# Mutations in a nanobody modelled against a ChrR-like cupin domain

A glycine, with no side chain to shield its backbone, lay in a strand at the heart of the site on the target, a ChrR-like cupin domain-containing protein. Around it were largely nonpolar neighbours, several loops and a helix bearing charged side chains.

Target sequence: MSVMLCTAESQKTHGSAARDRITLPYPKFQKLDPIPWRPWVMDGVQYKLLSVNSRTGGFTCMLKVLPGVEAPIHHHLGAIEVMVMEGDICYEDADIGGPGDYMFEPAGDIHQPRTKAGCVLFCVFDGPIAGLAPDGSIAGIVDYKVMLEMAARDGVAEGVHR

Starting nanobody sequence: ELQLVESGGGLVQAGGSLTVSCAASGDLFSNFAVGWSRQAPGKERELVAEITVGGSTNYADTVKGRFTISRDNAKNTLYLQMNSLKPEDTAMYYCAAGFFSGSVGGYIHWGQGTQVTVSG

The two are predicted to dock like this:
Amino acid sequence: MSVMLCTAESQKTHGSAARDRITLPYPKFQKLDPIPWRPWVMDGVQYKLLSVNSRTGGFTCMLKVLPGVEAPIHHHLGAIEVMVMEGDICYEDADIGGPGDYMFEPAGDIHQPRTKAGCVLFCVFDGPIAGLAPDGSIAGIVDYKVMLEMAARDGVAEGVHR
Amino acid sequence: ELQLVESGGGLVQAGGSLTVSCAASGDLFSNFAVGWSRQAPGKERELVAEITVGGSTNYADTVKGRFTISRDNAKNTLYLQMNSLKPEDTAMYYCAAGFFSGSVGGYIHWGQGTQVTVSG
Repeated sequence: MSVMLCTAESQKTHGSAARDRITLPYPKFQKLDPIPWRPWVMDGVQYKLLSVNSRTGGFTCMLKVLPGVEAPIHHHLGAIEVMVMEGDICYEDADIGGPGDYMFEPAGDIHQPRTKAGCVLFCVFDGPIAGLAPDGSIAGIVDYKVMLEMAARDGVAEGVHR
Repeated sequence: ELQLVESGGGLVQAGGSLTVSCAASGDLFSNFAVGWSRQAPGKERELVAEITVGGSTNYADTVKGRFTISRDNAKNTLYLQMNSLKPEDTAMYYCAAGFFSGSVGGYIHWGQGTQVTVSG
């Protein structure tokens, strides 16, 4: 007998009245390979948007960074969690991350990551990020609304968890 | 979707003044750094002026003291006031928006441009 009983049956009925008043998406696996990479807010960086969080202003995405790219200096207003899926990435001096490595960046950090070989990252942004001007002021703000608009513009908003 | 549409270009005599405007669509104009770049025939596009979300401005040395950039977030509009115009200011002027400033590479949205021609 198969013990794998994943079915496409309708939602459970228990607690249905409470669930009707709270609109929650039914969890589903998102298949990422068919989603095309699209240019992001930085030269040499591409994205796939996975989910947004309207309460924090944050978002979760895959980022692909081309070889030799140095990201512009930016400030993130929430914490960022990064998992390296492919390639390498360096934030400081000789501290190089590779596949399977994890980085937690506390809120308020200002940094400029670099990559020699290029990389693919899984990133959870627990808040907006701010691009910086050369004088250190906030040039622009990337939040969940910007990411949704970009995904819609790029034809890749279907399936984004909200 | 953020769309940018320039207007106000035209022919003006040297020493004259002109205002170009850029109308933006959507609710997200206030999230962007915005600016003006120009491109003369056969030359690279150059950043002329920019204004950040925080209101900080930056100008190319060739226009400092003559050009003034401003933005009106309530009207989703960016302006460039150009005074003391010179023939070398002749170019297609492009409105741009992005999240990083200081260079053309920080801008990800571009308008179609408005031609400014300075004669005499």

All structures and effects on binding described here were inferred by computation, not measured. Residues are numbered sequentially along each chain, without an antibody scheme.

In the starting model, binder residues in all three CDR loops formed backbone hydrogen bonds with target I138 to I141, the stretch containing that glycine, G140. The binder's N-terminus, L28 and H109 met the target helix. A script chose the mutations, and each mutant was built from and compared with the best design so far, called the incumbent.

## 1. G54->E and F100->D

Binder G54 in CDR2 had a backbone hydrogen bond to target I138, while F100 in CDR3 lay against target V41, M42, P72, H74 and G131. Predicted binding was improved, and the double mutant became the incumbent.

E54 kept the backbone pairing, rested against target S137 and I138, and added a hydrogen bond to the I138 backbone. Its binder neighbour V53 also paired with I138. D100 touched only target P72. Firmer anchoring of CDR2 may have outweighed the lost aromatic contacts, although neither mutation was tested alone.

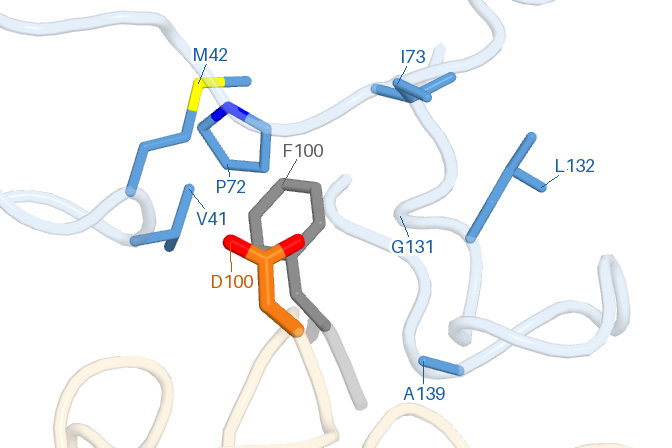
F100->D is shown near target V41, M42, P72 and G131, with the old side chain gray, the new one orange and target residues blue. In every panel, a dashed line is a polar contact in that particular model; the discussion ignores those that don't recur across predictions.

## 2. V53->N and F99->Y

In CDR2, binder V53 touched target I138 and A139 and paired with their backbones. In CDR3, F99 covered target V41, M42, I129 to G131 and G140 to V142. These mutations sharply reduced predicted binding and were discarded.

N53 lost the backbone bond to I138 and the packing against A139. Y99 no longer reached M42 or I129 to G131, and binder D100 left target P72. Both mutations put polar groups beside nonpolar surfaces, which probably cost hydration with little return, but their effects could not be separated.

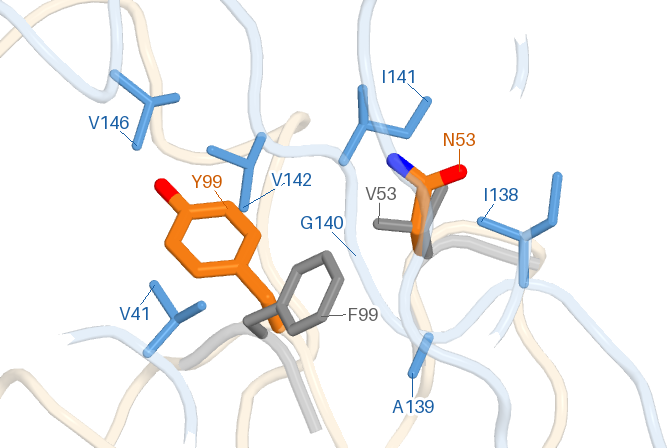
V53->N and F99->Y are shown with target V41, I138 to V142 and V146.

## 3. I108->T

The side chain of binder I108, in CDR3, contacted target V41 and M150, and its backbone was hydrogen-bonded to target R153. Threonine improved predicted binding and was carried forward.

T108 kept the R153 bond but gave up the nonpolar contacts in this model. The adjacent binder H109 gained packing and a hydrogen bond with target E149. The smaller residue may have let this end of CDR3 settle against the helix.

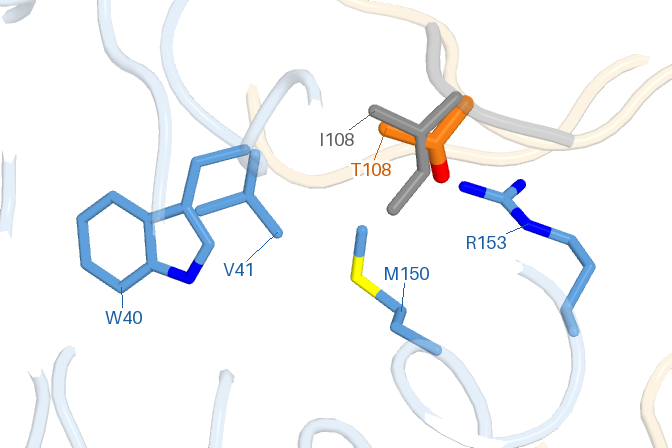
I108->T is shown with target W40, V41, M150 and R153.

## 4. E54->L

Binder E54 lay along target S137 and I138 and was hydrogen-bonded to the I138 backbone. With leucine, predicted binding was greatly reduced, so E54 stayed.

L54 only grazed I138, and binder T52 and V53 also lost their hydrogen bonds to it. New bonds from binder D100 and S101 to the backbone of target L132 did not compensate. Leucine has no polar side-chain group, and glutamate's hydrogen bonding probably helped hold the whole CDR2 turn in place.

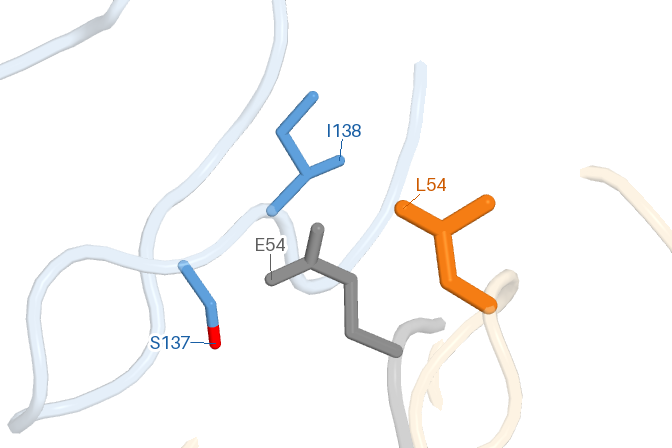
E54->L is shown beside target S137 and I138.

## 5. N31->S and E54->L

Binder N31 in CDR1 bonded to the backbone of target I141 and touched V146, while E54 engaged target S137 and I138. The mutant showed a large reduction in predicted binding and was dropped.

S31 retained only its backbone pairing with I141, and L54 touched I138 without hydrogen bonding. Serine may have been too short to replace asparagine's contacts. However, E54->L had caused a large loss by itself, so the cost of N31->S remained unknown.

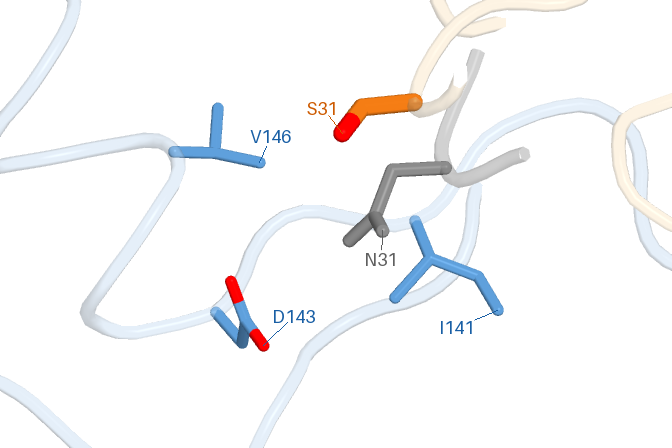
N31->S is shown with target I141, D143 and V146.

## 6. F99->L

The ring of binder F99 spanned target V41, M42, I129 to G131 and G140 to V142. Leucine reduced predicted binding, and the incumbent stood.

L99 preserved the backbone bond to G140 and much of the packing, but lost M42, I129 and A130. Contacts along the target helix also rearranged. Nonpolar character alone seemed insufficient, probably because leucine covered less of the patch than a phenyl ring.

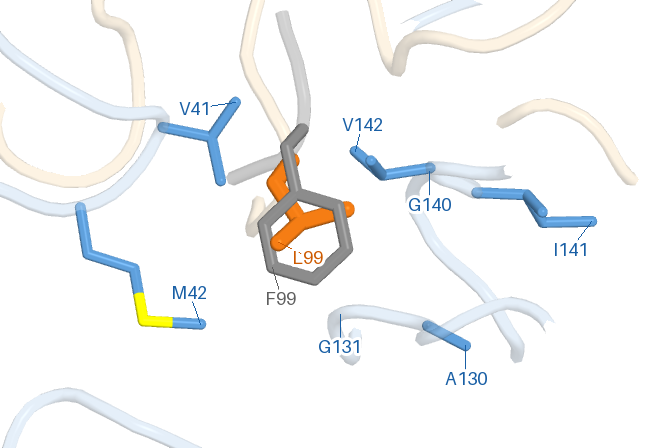
F99->L is shown among target V41, M42, A130, G131 and G140 to V142.

## 7. G105->A

Binder G105 in CDR3 made only glancing contact with target D43. Predicted binding was essentially unchanged, and glycine was retained.

A105 pressed against D43, but binder V53 and E54 lost backbone pairing with target I138. A small local gain may have been offset by this loosening of CDR2.

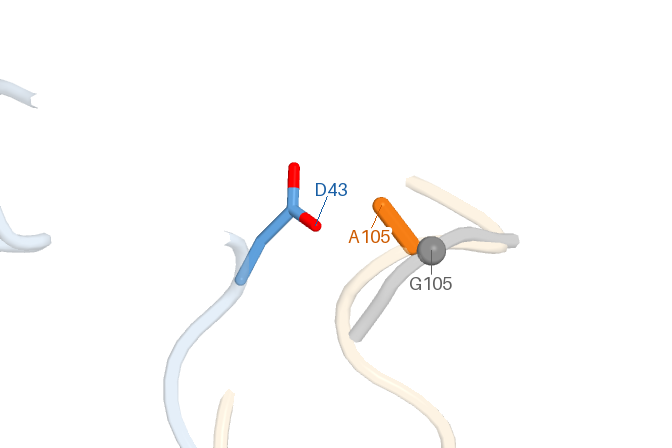
G105->A is shown next to target D43.

## 8. A33->L

Binder A33 in CDR1 sat against target A139 and shared a backbone hydrogen bond with it. The mutation improved predicted binding, giving a new incumbent.

L33 had the same partner, so its own contacts did not explain the gain. Elsewhere, binder F99 exchanged target M42 for V146, binder S101 reached target A133, and CDR2 lost some hydrogen bonding to I138. The larger side chain may have filled space over A139 or repositioned the adjacent loops.

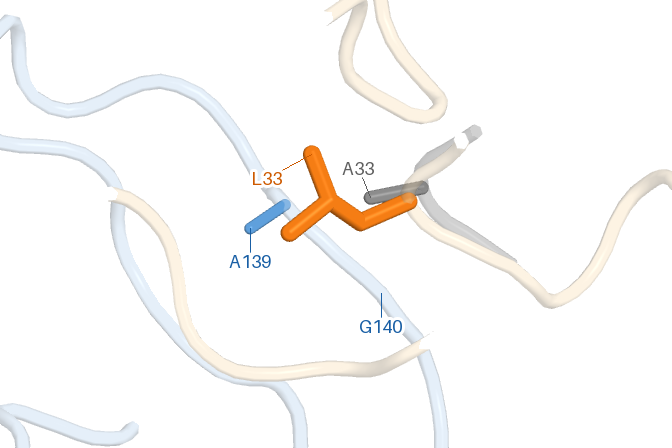
A33->L is shown with target A139 and G140.

## 9. G98->Y and S101->Y

Within CDR3, binder G98 just brushed target G140, and S101 rested on target A133. Predicted binding was strongly reduced, and neither tyrosine was kept.

The nanobody shifted on the target. Y98 found no consistent partner, Y101 lay against target A130 and G131, and binder H109 lost its hydrogen bond to target E149. The added bulk around F99 may not have fitted the earlier arrangement, though neither mutation could be singled out.

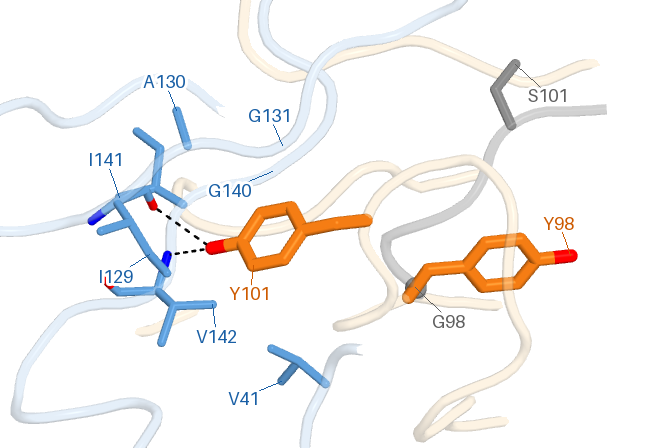
G98->Y and S101->Y are shown near target V41, I129 to G131 and G140 to V142, with the old binder superimposed on the new pose.

## 10. V53->Y and D100->T

Binder V53 paired with the backbones of target I138 and A139 and leaned on A139, while D100 touched target P72. Together the mutations left predicted binding about the same and were not adopted.

Y53 maintained the pairing and moved its packing to target I138 and I141. T100 kept P72 and hydrogen-bonded to the backbone of target V41. Both positions may tolerate some variety while the backbone pairing survives, although opposing effects could also have cancelled.

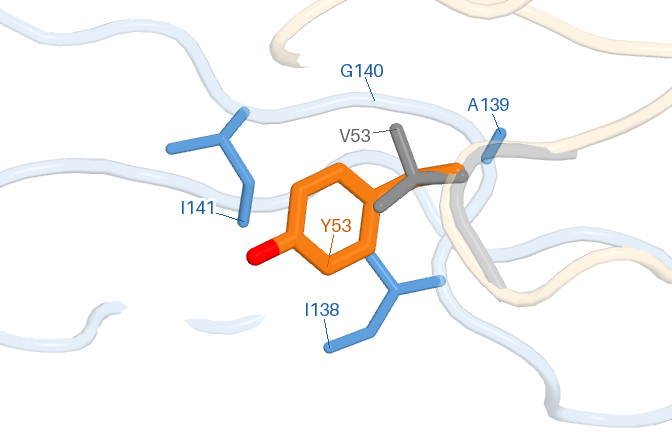
V53->Y is shown along target I138 to I141.

## 11. S101->D

Binder S101 contacted A133 in a target loop. Aspartate reduced predicted binding, so serine remained.

D101 lost A133 and scarcely reached target P134. Binder D100 lost target P72, although F99 regained a backbone bond to target G140. A carboxylate probably suited this nonpolar spot poorly, and it may also have repelled the neighbouring D100.

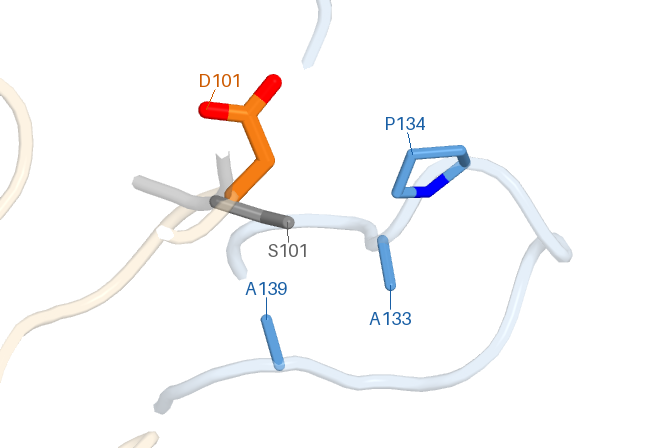
S101->D is shown with target A133, P134 and A139.

## 12. T108->D

In the current incumbent, binder T108 touched target V41 as well as bonding through its backbone to R153. Predicted binding was reduced, and the mutant was set aside.

D108 kept that bond but gained no salt bridge to R153. The V41 contact disappeared, as did the packing of binder H109 against target E149. Since threonine outperformed both isoleucine and aspartate, the position appeared to prefer a small, uncharged side chain.

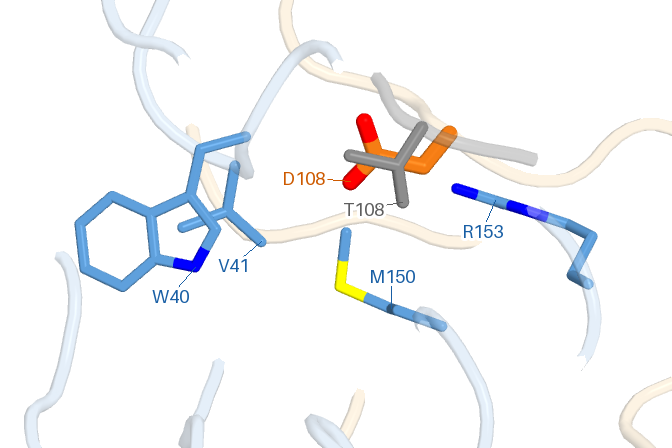
T108->D is shown with target W40, V41, M150 and R153.

## 13. S56->H

Binder S56 in CDR2 formed a hydrogen bond with target D135. Histidine made no appreciable difference to predicted binding, and the incumbent was kept.

H56 preserved the bond and added packing with target D135 and S137. Extra contact with this polar loop was apparently worth little, perhaps because it displaced favourable interactions with water.

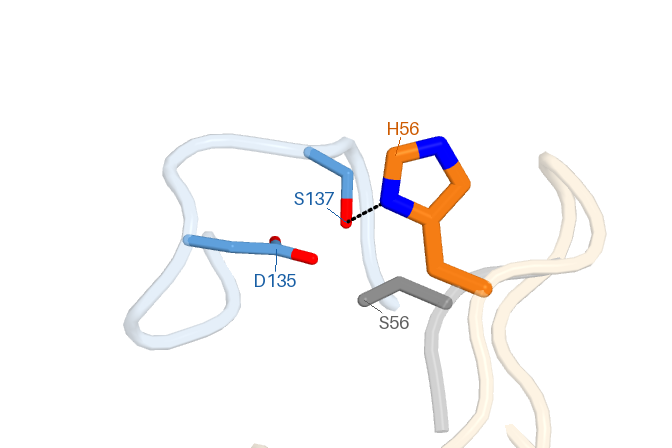
S56->H is shown beside target D135 and S137.

## 14. S56->T

The same binder serine, with its bond to target D135, was next replaced by threonine. Predicted binding was effectively unchanged, and S56 stayed.

T56 hydrogen-bonded to both target D135 and S137, while binder V53 traded its backbone bond to target I138 for packing. Serine, histidine and threonine all reached D135, which may explain their similar results.

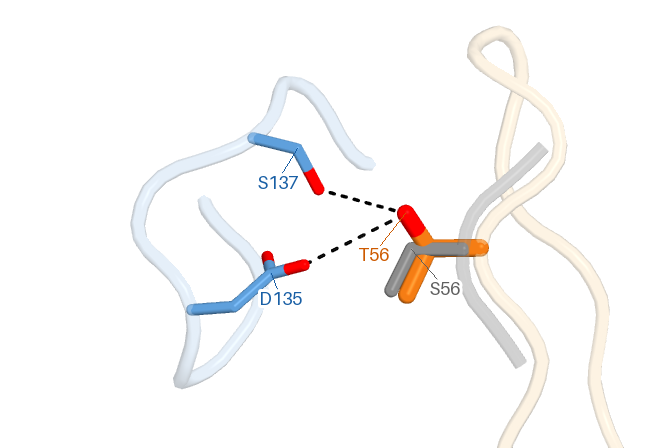
S56->T is shown beside target D135 and S137.

## 15. L28->Y

Binder L28 in CDR1 lay across K145 and E149 of the target helix. Tyrosine reduced predicted binding and was not carried forward.

Y28 touched the same residues, so the contacts left the loss unexplained. A rigid ring may have fitted between these long side chains less comfortably than leucine.

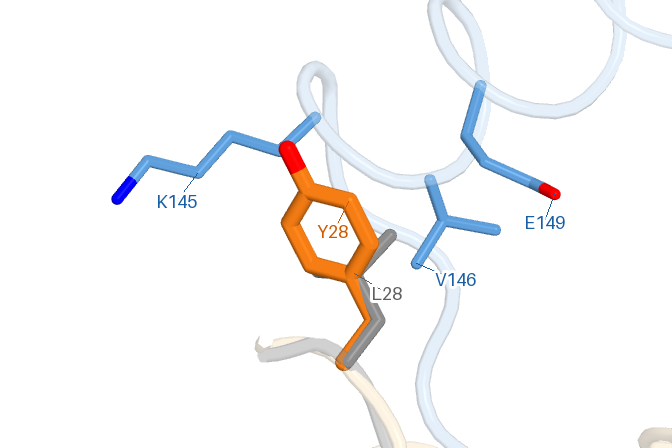
L28->Y is shown with target K145, V146 and E149.

## Final design and target preferences

The overall best was mutant 8, which carried A33->L, G54->E, F100->D and I108->T. Its predicted binding was greatly improved over the start, and its interface was modelled with confidence.

Final nanobody sequence: ELQLVESGGGLVQAGGSLTVSCAASGDLFSNFLVGWSRQAPGKERELVAEITVEGSTNYADTVKGRFTISRDNAKNTLYLQMNSLKPEDTAMYYCAAGFDSGSVGGYTHWGQGTQVTVSG

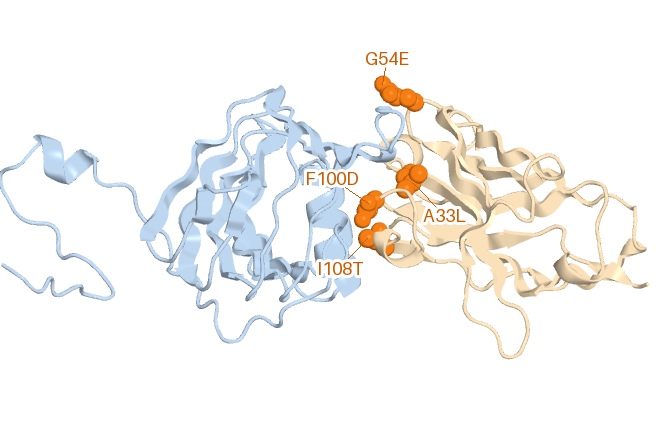
The final complex is shown with the target pale blue, the binder pale orange and side chains that differ from the start as orange spheres.

The predictions favoured a binder that paired its backbone with target I138 to I141 through positions 31, 33 and 53, and laid phenylalanine 99 over target V41 and G140 to V142. Around this core, they preferred leucine to alanine at binder position 33, a hydrogen-bonding glutamate at 54 and a small, neutral serine at 101. Against the target helix, they favoured binder L28 and a compact T108 next to H109, which engaged target E149 and R153. Binder position 56 accepted each hydrogen-bonding side chain tried, 105 accepted alanine, and 100 did not appear to need an aromatic ring.

The predictions disfavoured leucine at binder positions 54 and 99, aspartate at 101 and 108, and tyrosine at 28. They also argued against V53->N with F99->Y and against tyrosines at both 98 and 101, although those mutations were assessed only in pairs.